User: The target is an ABM domain-containing protein from bacteria.

Target sequence: MSVHVLIERRFKGSPYPEHLQAIANFRIRAMEQGGYIRGETFVSREDPREVLVLSVWSSAEQWEKWLACEERRKLEEEMAAYLDGDSRIRVLRMAADYVSEAYSAGAGGE

Starting antibody Fv, numbered sequentially along each chain: VH: EVQLQQSGAELVKPGASVKLSCTASGFTISKYRMHWVKQRPEQGLEWIGRIAAVHDNTKYDPKFQGKATITADTSSNAAYLQLSSLTSEDTAVYFCARGYIGFDYWGQGTLVTVSS VL: DIVLTQSPASLAVSLGQRATISCRASESLDEGYDKYLHWYQQKPGQPPKLLIYRNKYLDSGIPTRFSGSGSRTDFTLTINPVEADDVATYYCQQSKTDVRAFGGGTKLEIK

Predicted structure:
């Protein structure tokens, strides 16, 4: 079951080349992992220091393998130097997938 | 090899100030968060605060606000902890540490003894 | 501020047996699947050493006999089997908030 991973970051200053390179390093390495499907990076219109990354993974297990990777940990540690606070990570399921699982058709009903 | 080397033990009088240093080798402090942690004799660990040196971005536990000042010098690759208006309650070992997801490297600690 | 309460304050465990150390937080340390709870070992005269980050991931070089479990406000460090080298004080630490906090510590002895 695929998952959507939302990462919120607030940078101390405006996101310029060094910050964009750090974000690009995350994406490049994530794209090399098994289970990565796609991702996009968003910058808040109200406050350009707020950056949101949305990625899609084939399963929670593939995301957790990447999250546990020492290489990712090192990148996250280095990213923290530019942040005004801590990164916030949320792992989400599509609502349609949740509803589909809840409405099993296995009993031959209807 | 990553190492954090702290300055030597300090014996100081009540009311004085002291500045402790933590010098990094094997990494550049401007690329990491640096923390200071207090441990009184036979007591647990107390987080004092941290600095992200690239923007002098500091954060302190409220109980150390006004007591502790954390700074960094990227040219000497060092972080500093200044403690002011020292009292006997400030007698402790002070550790520096690196990290964001857990503190993966620690200095050896600096003993500060406040006595009359 | 988030308060961490460790229990027991000390325990004695026979070599080869299981040690279980509890850390309870005043607020949930979960953020989705992530647990913002870390474990450290400190031997006398030494700085703390990171064992486990984000509740379940071993730091580099830490043996698999150390493991973390739990969620929300209740977390457990398990040492199985306990070895002589494990005599130390163990601390939990939360990083859910920018102001970090440590638990009071749990001293492990061999009986």
């Amino acid at each position: 079951m695929s998952v959507h991973v939302l990462i919120e970051r607030r940078f101390k200053g405006s996101p310029y080349p060094e910050h964009l390179q750090a974000i690009a390093n995350f994406r490049i390495r994530a794209m090399e992992q098994g289970g990565y499907i796609r991702g996009e990076t968003f910058v808040s219109r109200e406050d350009p220091r707020e950056v949101l990354v949305l990625s899609v993974w084939s399963s929670a297990e593939q995301w957790e393998k990447w999250l546990a990777c020492e290489e990712r940990r090192k990148l996250e540690e280095e990213m923290a130097a530019y942040l005004d606070g801590d990164s916030r990570i949320r792992v989400l399921r599509m609502a349609a997938d949740y509803v589909s699982e809840a409405y099993s058709a296995g009993a031959g009903g209807e | 090899e990553v190492q954090l080397q702290q300055s030597g033990a300090e014996l100081v009088k009540p009311g004085a100030s002291v500045k402790l240093s933590c010098t990094a080798s094997g990494f550049t402090i401007s690329k990491y968060r640096m923390h200071w942690v207090k441990q009184r004799p036979e007591q647990g660990l107390e987080w004092i605060g941290r600095i992200a040196a690239v923007h002098d971005n500091t954060k302190y536990d409220p109980k150390f606000q006004g007591k502790a000042t954390i700074t960094a010098d990227t040219s000497s690759n060092a972080a500093y902890l200044q403690l002011s208006s020292l009292t006997s309650e400030d007698t402790a070992v002070y550790f520096c540490a690196r990290g964001y997801i857990g503190f993966d490297y620690w200095g050896q600690g600096t003993l500060v003894t406040v006595s009359s | 501020d988030i308060v961490l309460t460790q229990s027991p304050a000390s325990l004695a465990v026979s070599l080869g047996q299981r040690a279980t150390i509890s850390c309870r937080a005043s607020e949930s340390l979960d953020e989705g699947y992530d647990k913002y709870l870390h474990w450290y070992q400190q031997k006398p005269g030494q700085p703390p050493k990171l064992l486990i980050y984000r509740n379940k991931y071993l730091d580099s070089g830490i043996p698999t006999r150390f493991s973390g479990s739990g969620s929300r406000t209740d977390f457990t460090l398990t040492i199985n089997p306990v070895e002589a080298d494990d005599v130390a004080t163990y601390y939990c630490q939360q990083s859910k908030t920018d102001v970090r906090a440590f638990g009071g510590g749990t001293k492990l002895e061999i009986k």

Every structure and binding effect here is computed, not measured.

If the binder carries heavy R33Y and V54M, how does it fare against its parent, the starting design?

Model: Likely far worse. In the parent, heavy Arg33 forms a salt bridge with target Asp86, hydrogen bonds to the backbone of Ala80 and Gly85, and rests against Ala80. Heavy Val54 leans on target Tyr82. Tyrosine cannot supply arginine's charge or its spread of hydrogen-bond donors, which may be the trouble, but the variant has no reliable pose and the two swaps cannot be judged separately.

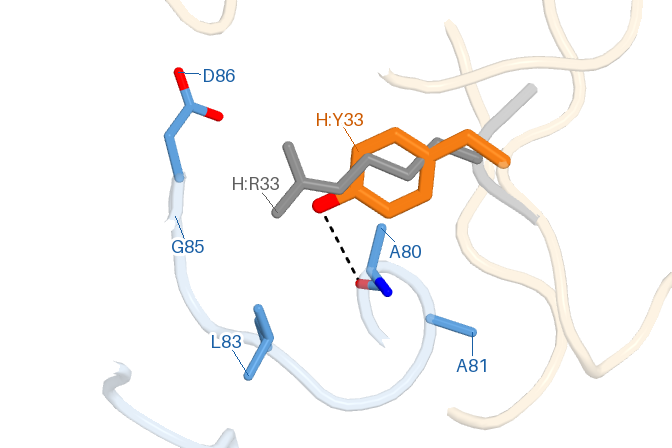
Heavy R33Y is shown near target Ala80, Gly85 and Asp86, with the old side chain gray, the new one orange and target residues blue. In every panel, a dashed line is a polar contact in that particular model; the text counts only contacts that most of the models share.

User: Do heavy V54I and H55N together reduce affinity for the target?

Model: Yes, the predicted drop is large. Both sit in CDR-H2, where Val54 meets target Tyr82 and His55 lies against target Lys12. Isoleucine adds a little hydrophobic bulk, while asparagine replaces a ring with a smaller amide. The variant cannot be placed with confidence, and this pair alone does not show which swap matters.

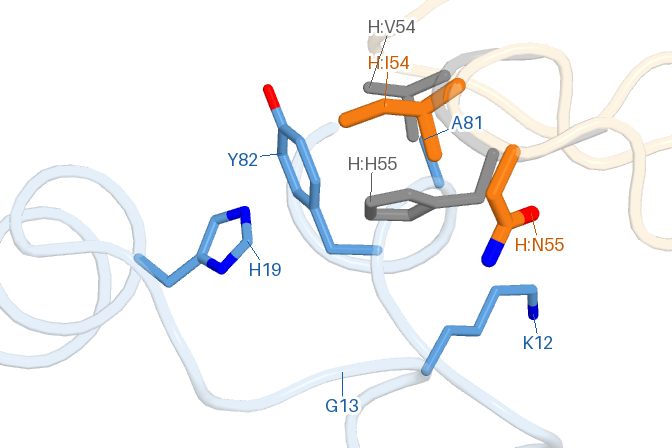
Heavy H55N and V54I are shown near target Lys12, Gly13, Ala81 and Tyr82.

User: Is the heavy K31Q variant a tighter or a looser binder than the parent?

Model: Much looser, by prediction. Heavy Lys31, in CDR-H1, only grazes target Glu77, Glu78 and Ala81, so its direct contacts hardly explain the loss. Its positive charge may complement those glutamates from a distance, as neutral glutamine cannot, but there is no dependable pose to check that against.

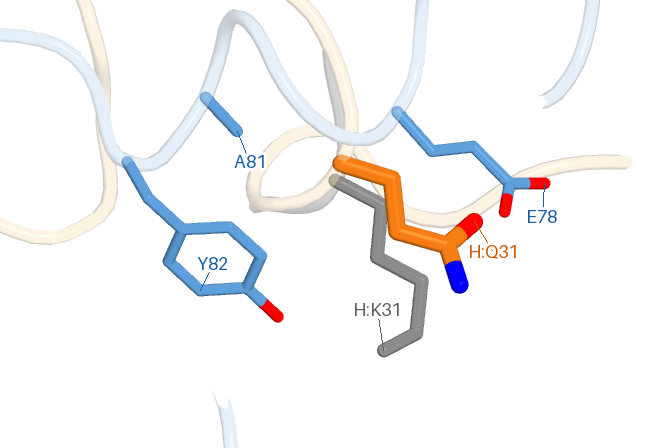
Heavy K31Q is overlaid on the parent's pose near target Glu78, Ala81 and Tyr82.

User: Is binding gained or reduced with heavy N57D?

Model: Predicted binding is reduced. Heavy Asn57, in CDR-H2, rests on target Lys12 and hydrogen bonds to the backbone of Leu83. Aspartate has nearly the same shape, but it lacks the amide's hydrogen-bond donor and brings a negative charge near target Asp84. Either could hurt, though the variant's placement is too uncertain to tell.

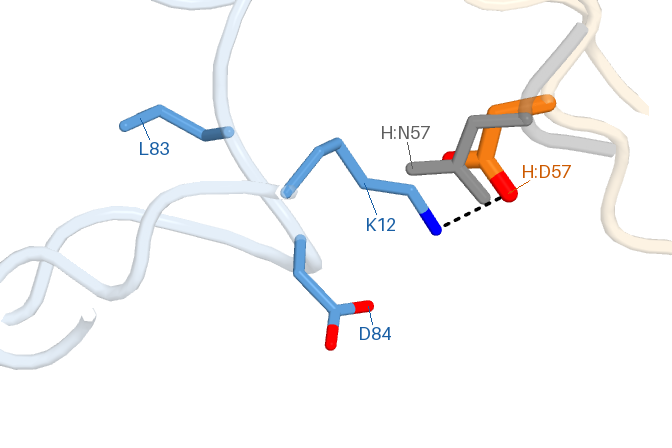
Heavy N57D is shown near target Lys12, Leu83 and Asp84.

User: How would a binder with light S95R compare with the parent?

Model: It is expected to do far worse. Light Ser95, in CDR-L3, just brushes target Asp86. An arginine could in principle pair with that acid, but heavy Arg33 and light Arg100 already do. Another long, positive side chain may crowd the spot, although no convincing pose emerges to confirm it.

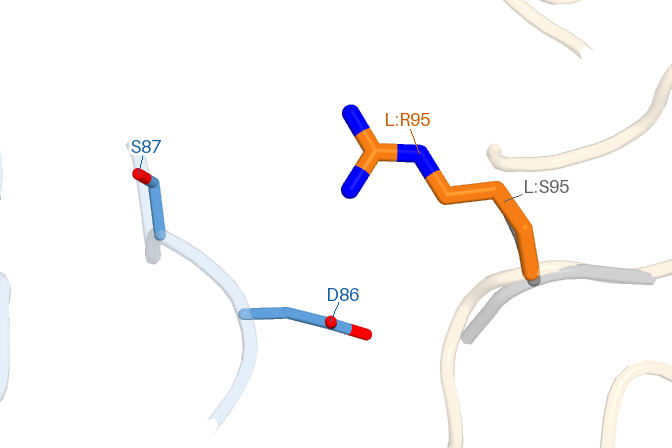
Light S95R is overlaid on the parent's pose near target Asp86 and Ser87.

User: Does combining heavy R33V with I101F lower affinity?

Model: Yes, sharply in the prediction. Valine cannot reproduce the salt bridge and hydrogen bonds of heavy Arg33. Heavy Ile101, in CDR-H3, lies against target Glu76 and uses its own backbone to hydrogen bond with Arg73 and Glu77, an arrangement that a bulkier phenylalanine might disturb. With no trustworthy model of the complex, neither swap can be singled out.

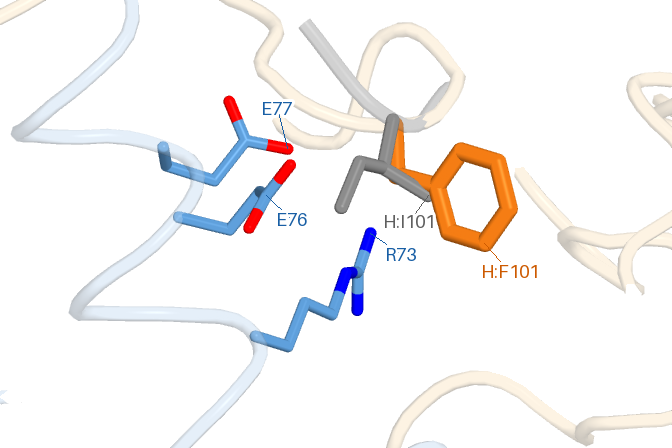
Heavy I101F is overlaid on the parent's pose near target Arg73, Glu76 and Glu77.

User: With heavy H55N and I101A, is the variant tighter or looser?

Model: It is predicted to be far looser, and its position on the target is unresolved. Alanine keeps the backbone groups of heavy Ile101 but removes most of the side chain that meets target Glu76. H55N again takes away the ring beside target Lys12. Both variants containing H55N have done poorly, which raises a suspicion without isolating the cause.

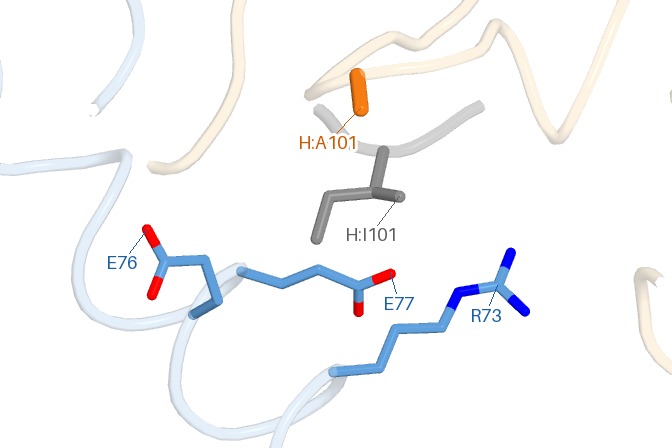
Heavy I101A is shown near target Arg73, Glu76 and Glu77.

User: Do heavy V54Y and light R100N bring a gain or a loss in binding?

Model: A large predicted loss. Light Arg100, in CDR-L3, forms a salt bridge with target Asp86 that a short, neutral asparagine cannot make. Tyrosine at heavy 54 also puts a large ring where a compact valine meets target Tyr82. Lost charge pairing and crowding are both plausible, and the variant settles into no clear pose that could separate them.

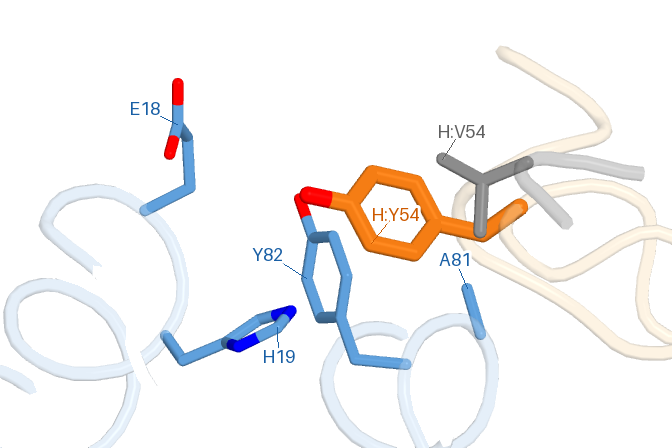
Heavy V54Y is overlaid on the parent's pose near target His19, Ala81 and Tyr82.

User: Were the binder to carry light D98E, how would it fare?

Model: Likely far better than the parent. Light Asp98, in CDR-L3, sits close to target Asp86, an unfavorable pairing of negative charges. Glutamate is still near that acid, but it also nestles against target Gly85 and hydrogen bonds to the backbone of Asp86. Heavy Asn57 gains a hydrogen bond to the backbone of target Asp84 as well. The longer side chain seems to accommodate this loop better, and the variant becomes the parent.

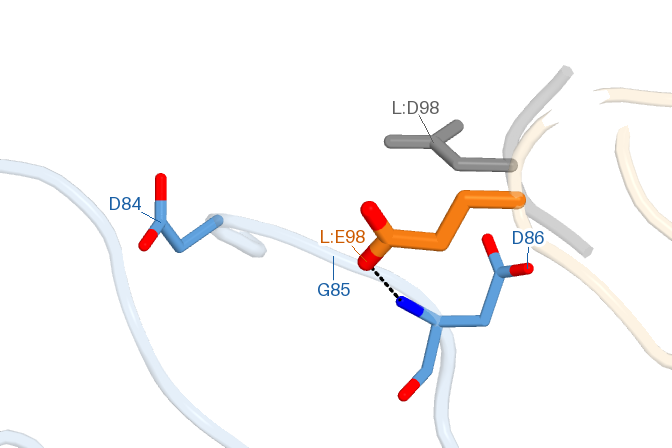
Light D98E is shown near target Asp84, Gly85 and Asp86.

User: Does heavy V54I by itself reduce affinity?

Model: No, predicted affinity stays about the same. Isoleucine rests on target Tyr82 just as valine does, so the position appears to have room for an extra carbon without benefiting from it. The parent keeps Val54.

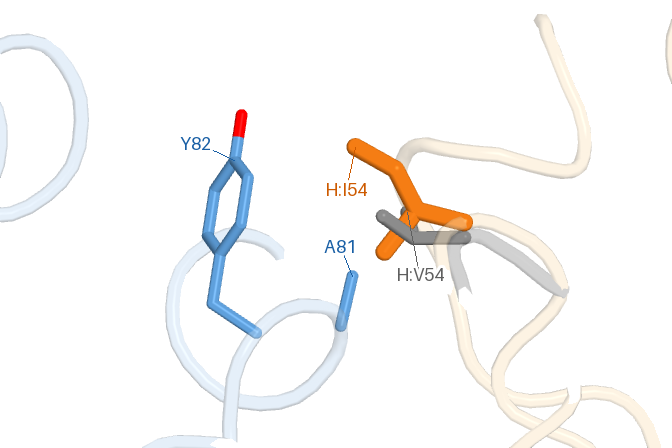
Heavy V54I is shown near target Ala81 and Tyr82.

User: Is a variant with only heavy H55N added tighter or looser than the parent?

Model: Far looser, according to the prediction. In this parent, heavy His55 lies against target Lys12 and Gly13 and hydrogen bonds to the backbone of Lys12. Asparagine can form hydrogen bonds too, but probably lacks the ring's reach and flat surface, and the pose becomes unreliable. Since V54I alone is tolerated here, H55N is the likelier cause of the loss when the two are paired.

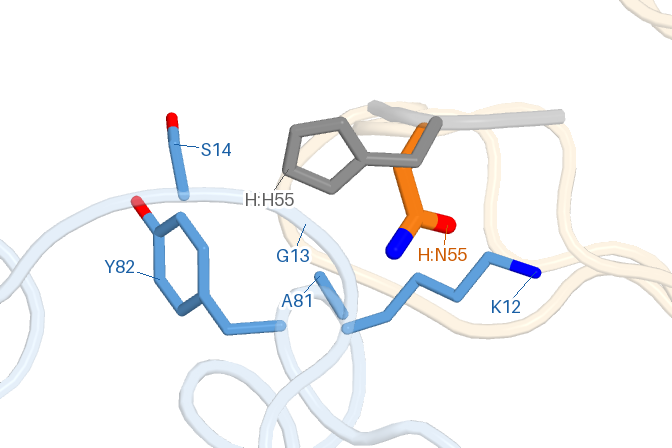
Heavy H55N is overlaid on the parent's pose near target Lys12, Gly13 and Ser14.

User: Is binding gained or reduced with light D59E and E98M?

Model: Gained, in the prediction. At light 59, in CDR-L2, glutamate keeps the salt bridge that aspartate makes with target Arg73. At light 98, methionine gives up the contacts with target Gly85 and Asp86 and has no lasting partner, but it also removes the negative charge beside Asp86. Meanwhile, heavy Lys59 gains a salt bridge with target Asp84. Relief of repulsion may outweigh the lost contacts, though neither swap is tested alone. Both carry forward into the new parent.

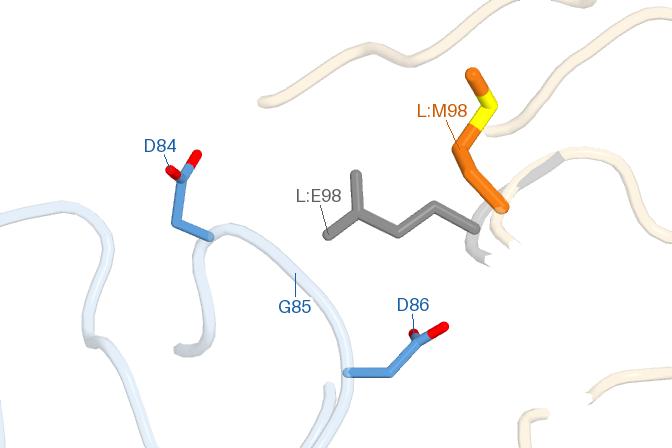
Light E98M is shown near target Asp84, Gly85 and Asp86.

User: How does a binder with heavy N57S and G99N fare against this parent?

Model: Likely far worse. Heavy Asn57 now hydrogen bonds to the backbone of target Leu83 and Asp84 while resting on Lys12, and serine may be too short to do the same. Heavy Gly99, in CDR-H3, lies at the edge of contact with target Glu77, where adding a side chain could crowd the interface or reshape the loop. The variant lacks a credible pose, so each swap's share is unknown.

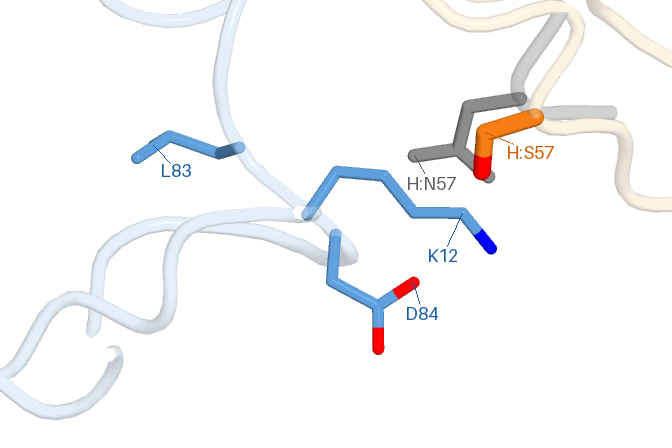
Heavy N57S is overlaid on the parent's pose near target Lys12, Leu83 and Asp84.

User: Do heavy R33N and light Y33R weaken binding?

Model: Yes, the computed loss is large, and no firm placement is found. Asparagine lacks the length and charge with which heavy Arg33 engages target Ala80, Gly85 and Asp86. Light Tyr33, in CDR-L1, lies against target Ala60, Glu64 and Val91, and arginine could suit the glutamate but is a poorer match for the nonpolar residues. Every replacement of heavy Arg33 has fared badly, though always alongside another swap.

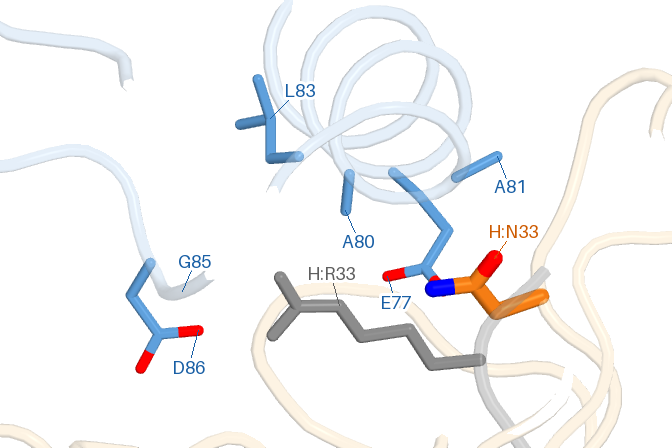
Heavy R33N is shown near target Ala80, Gly85 and Asp86.

User: On the current parent, does heavy N57D make a tighter or a looser binder?

Model: Looser again, by prediction, and this time the contacts can be read. Heavy Asp57 stays against target Lys12 and forms a salt bridge with it, but loses the backbone hydrogen bonds to Leu83 and Asp84 and sits near the negative charge of Asp84.

Elsewhere, heavy Arg50 loses its hydrogen bond to the backbone of target Asp84, and light Asp34 slips off target Leu67. Heavy Tyr32 and Val54 pick up contacts with target Glu77 and Ala81, respectively. The gains apparently do not make up for the losses, suggesting that this spot favors a neutral hydrogen-bond donor.

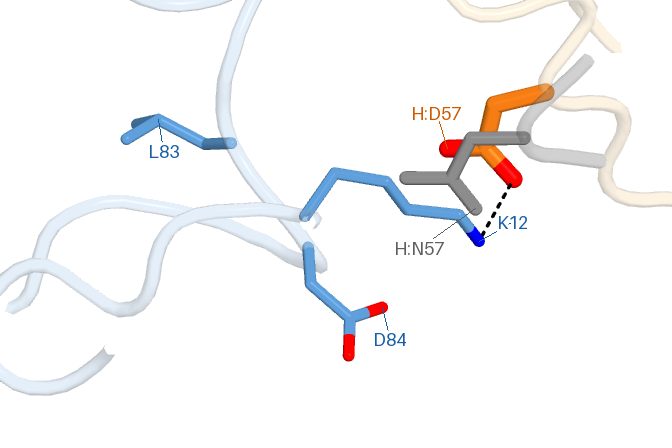
Heavy N57D is shown beside target Lys12, Leu83 and Asp84.

User: Is binding gained or reduced with heavy I29L and light D34E?

Model: Neither; predicted binding is essentially unchanged. Heavy 29, in CDR-H1, has no persistent contact with the target as either isoleucine or leucine. Light 34, in CDR-L1, touches target Leu67 as either aspartate or glutamate. Both swaps preserve the chemistry, and the parent stays as it is.

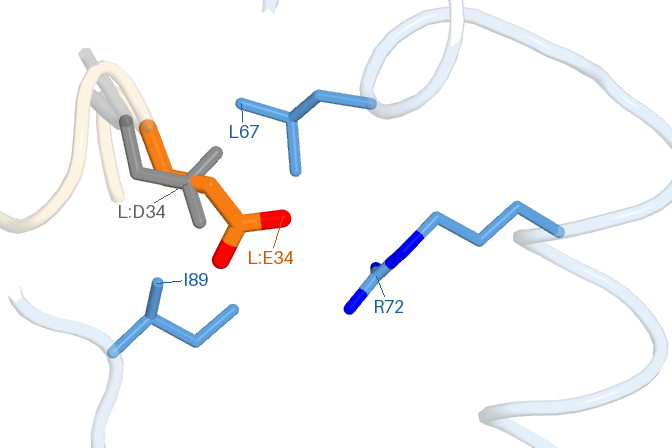
Light D34E is shown near target Leu67, Arg72 and Ile89.

User: Which design is best overall, and what does this target want from a binder?

Model: The best carries light D59E and D98M relative to the start, the latter reached by way of glutamate. It is predicted to bind far better than the starting design, with moderate confidence in the modelled interface.

Final sequence: VH: EVQLQQSGAELVKPGASVKLSCTASGFTISKYRMHWVKQRPEQGLEWIGRIAAVHDNTKYDPKFQGKATITADTSSNAAYLQLSSLTSEDTAVYFCARGYIGFDYWGQGTLVTVSS VL: DIVLTQSPASLAVSLGQRATISCRASESLDEGYDKYLHWYQQKPGQPPKLLIYRNKYLESGIPTRFSGSGSRTDFTLTINPVEADDVATYYCQQSKTMVRAFGGGTKLEIK

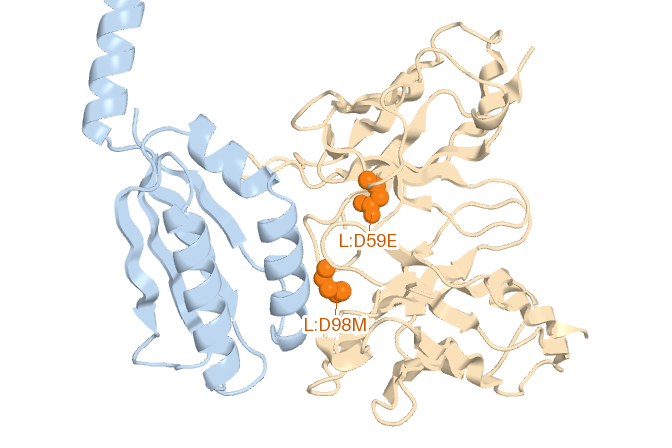
The whole final complex is shown with the target pale blue, the binder pale orange and the side chains that differ from the start as orange spheres.

The predictions favor positive charges and hydrogen-bond donors around the target's acidic loop from Leu83 to Asp86. Heavy Arg33 and light Arg100 pair with Asp86, heavy Lys59 pairs with Asp84, and heavy Arg50 and Asn57 bond to the loop's backbone. Beside target Lys12, they favor histidine at heavy 55, and against Tyr82, valine or isoleucine at heavy 54.

Heavy Tyr100 and Ile101 hold the target helix around Glu76 and Glu77 through packing and backbone hydrogen bonds. The light chain contributes acids at 31 and 59 for target Arg88 and Arg73, and tyrosines at 33, 53 and 57 against Val91, Arg73 and Ala68. Many of these roles rest on modelled contacts alone.

The predictions argue against aspartate at heavy 57 or light 98, both near the acidic loop, where light 98 does better as the longer glutamate or, alongside D59E, as neutral methionine. They also disfavor trading heavy His55 for asparagine or heavy Lys31 for glutamine. Positive charge does not help everywhere, however: light 95 is better left as a small serine than made another arginine near Asp86.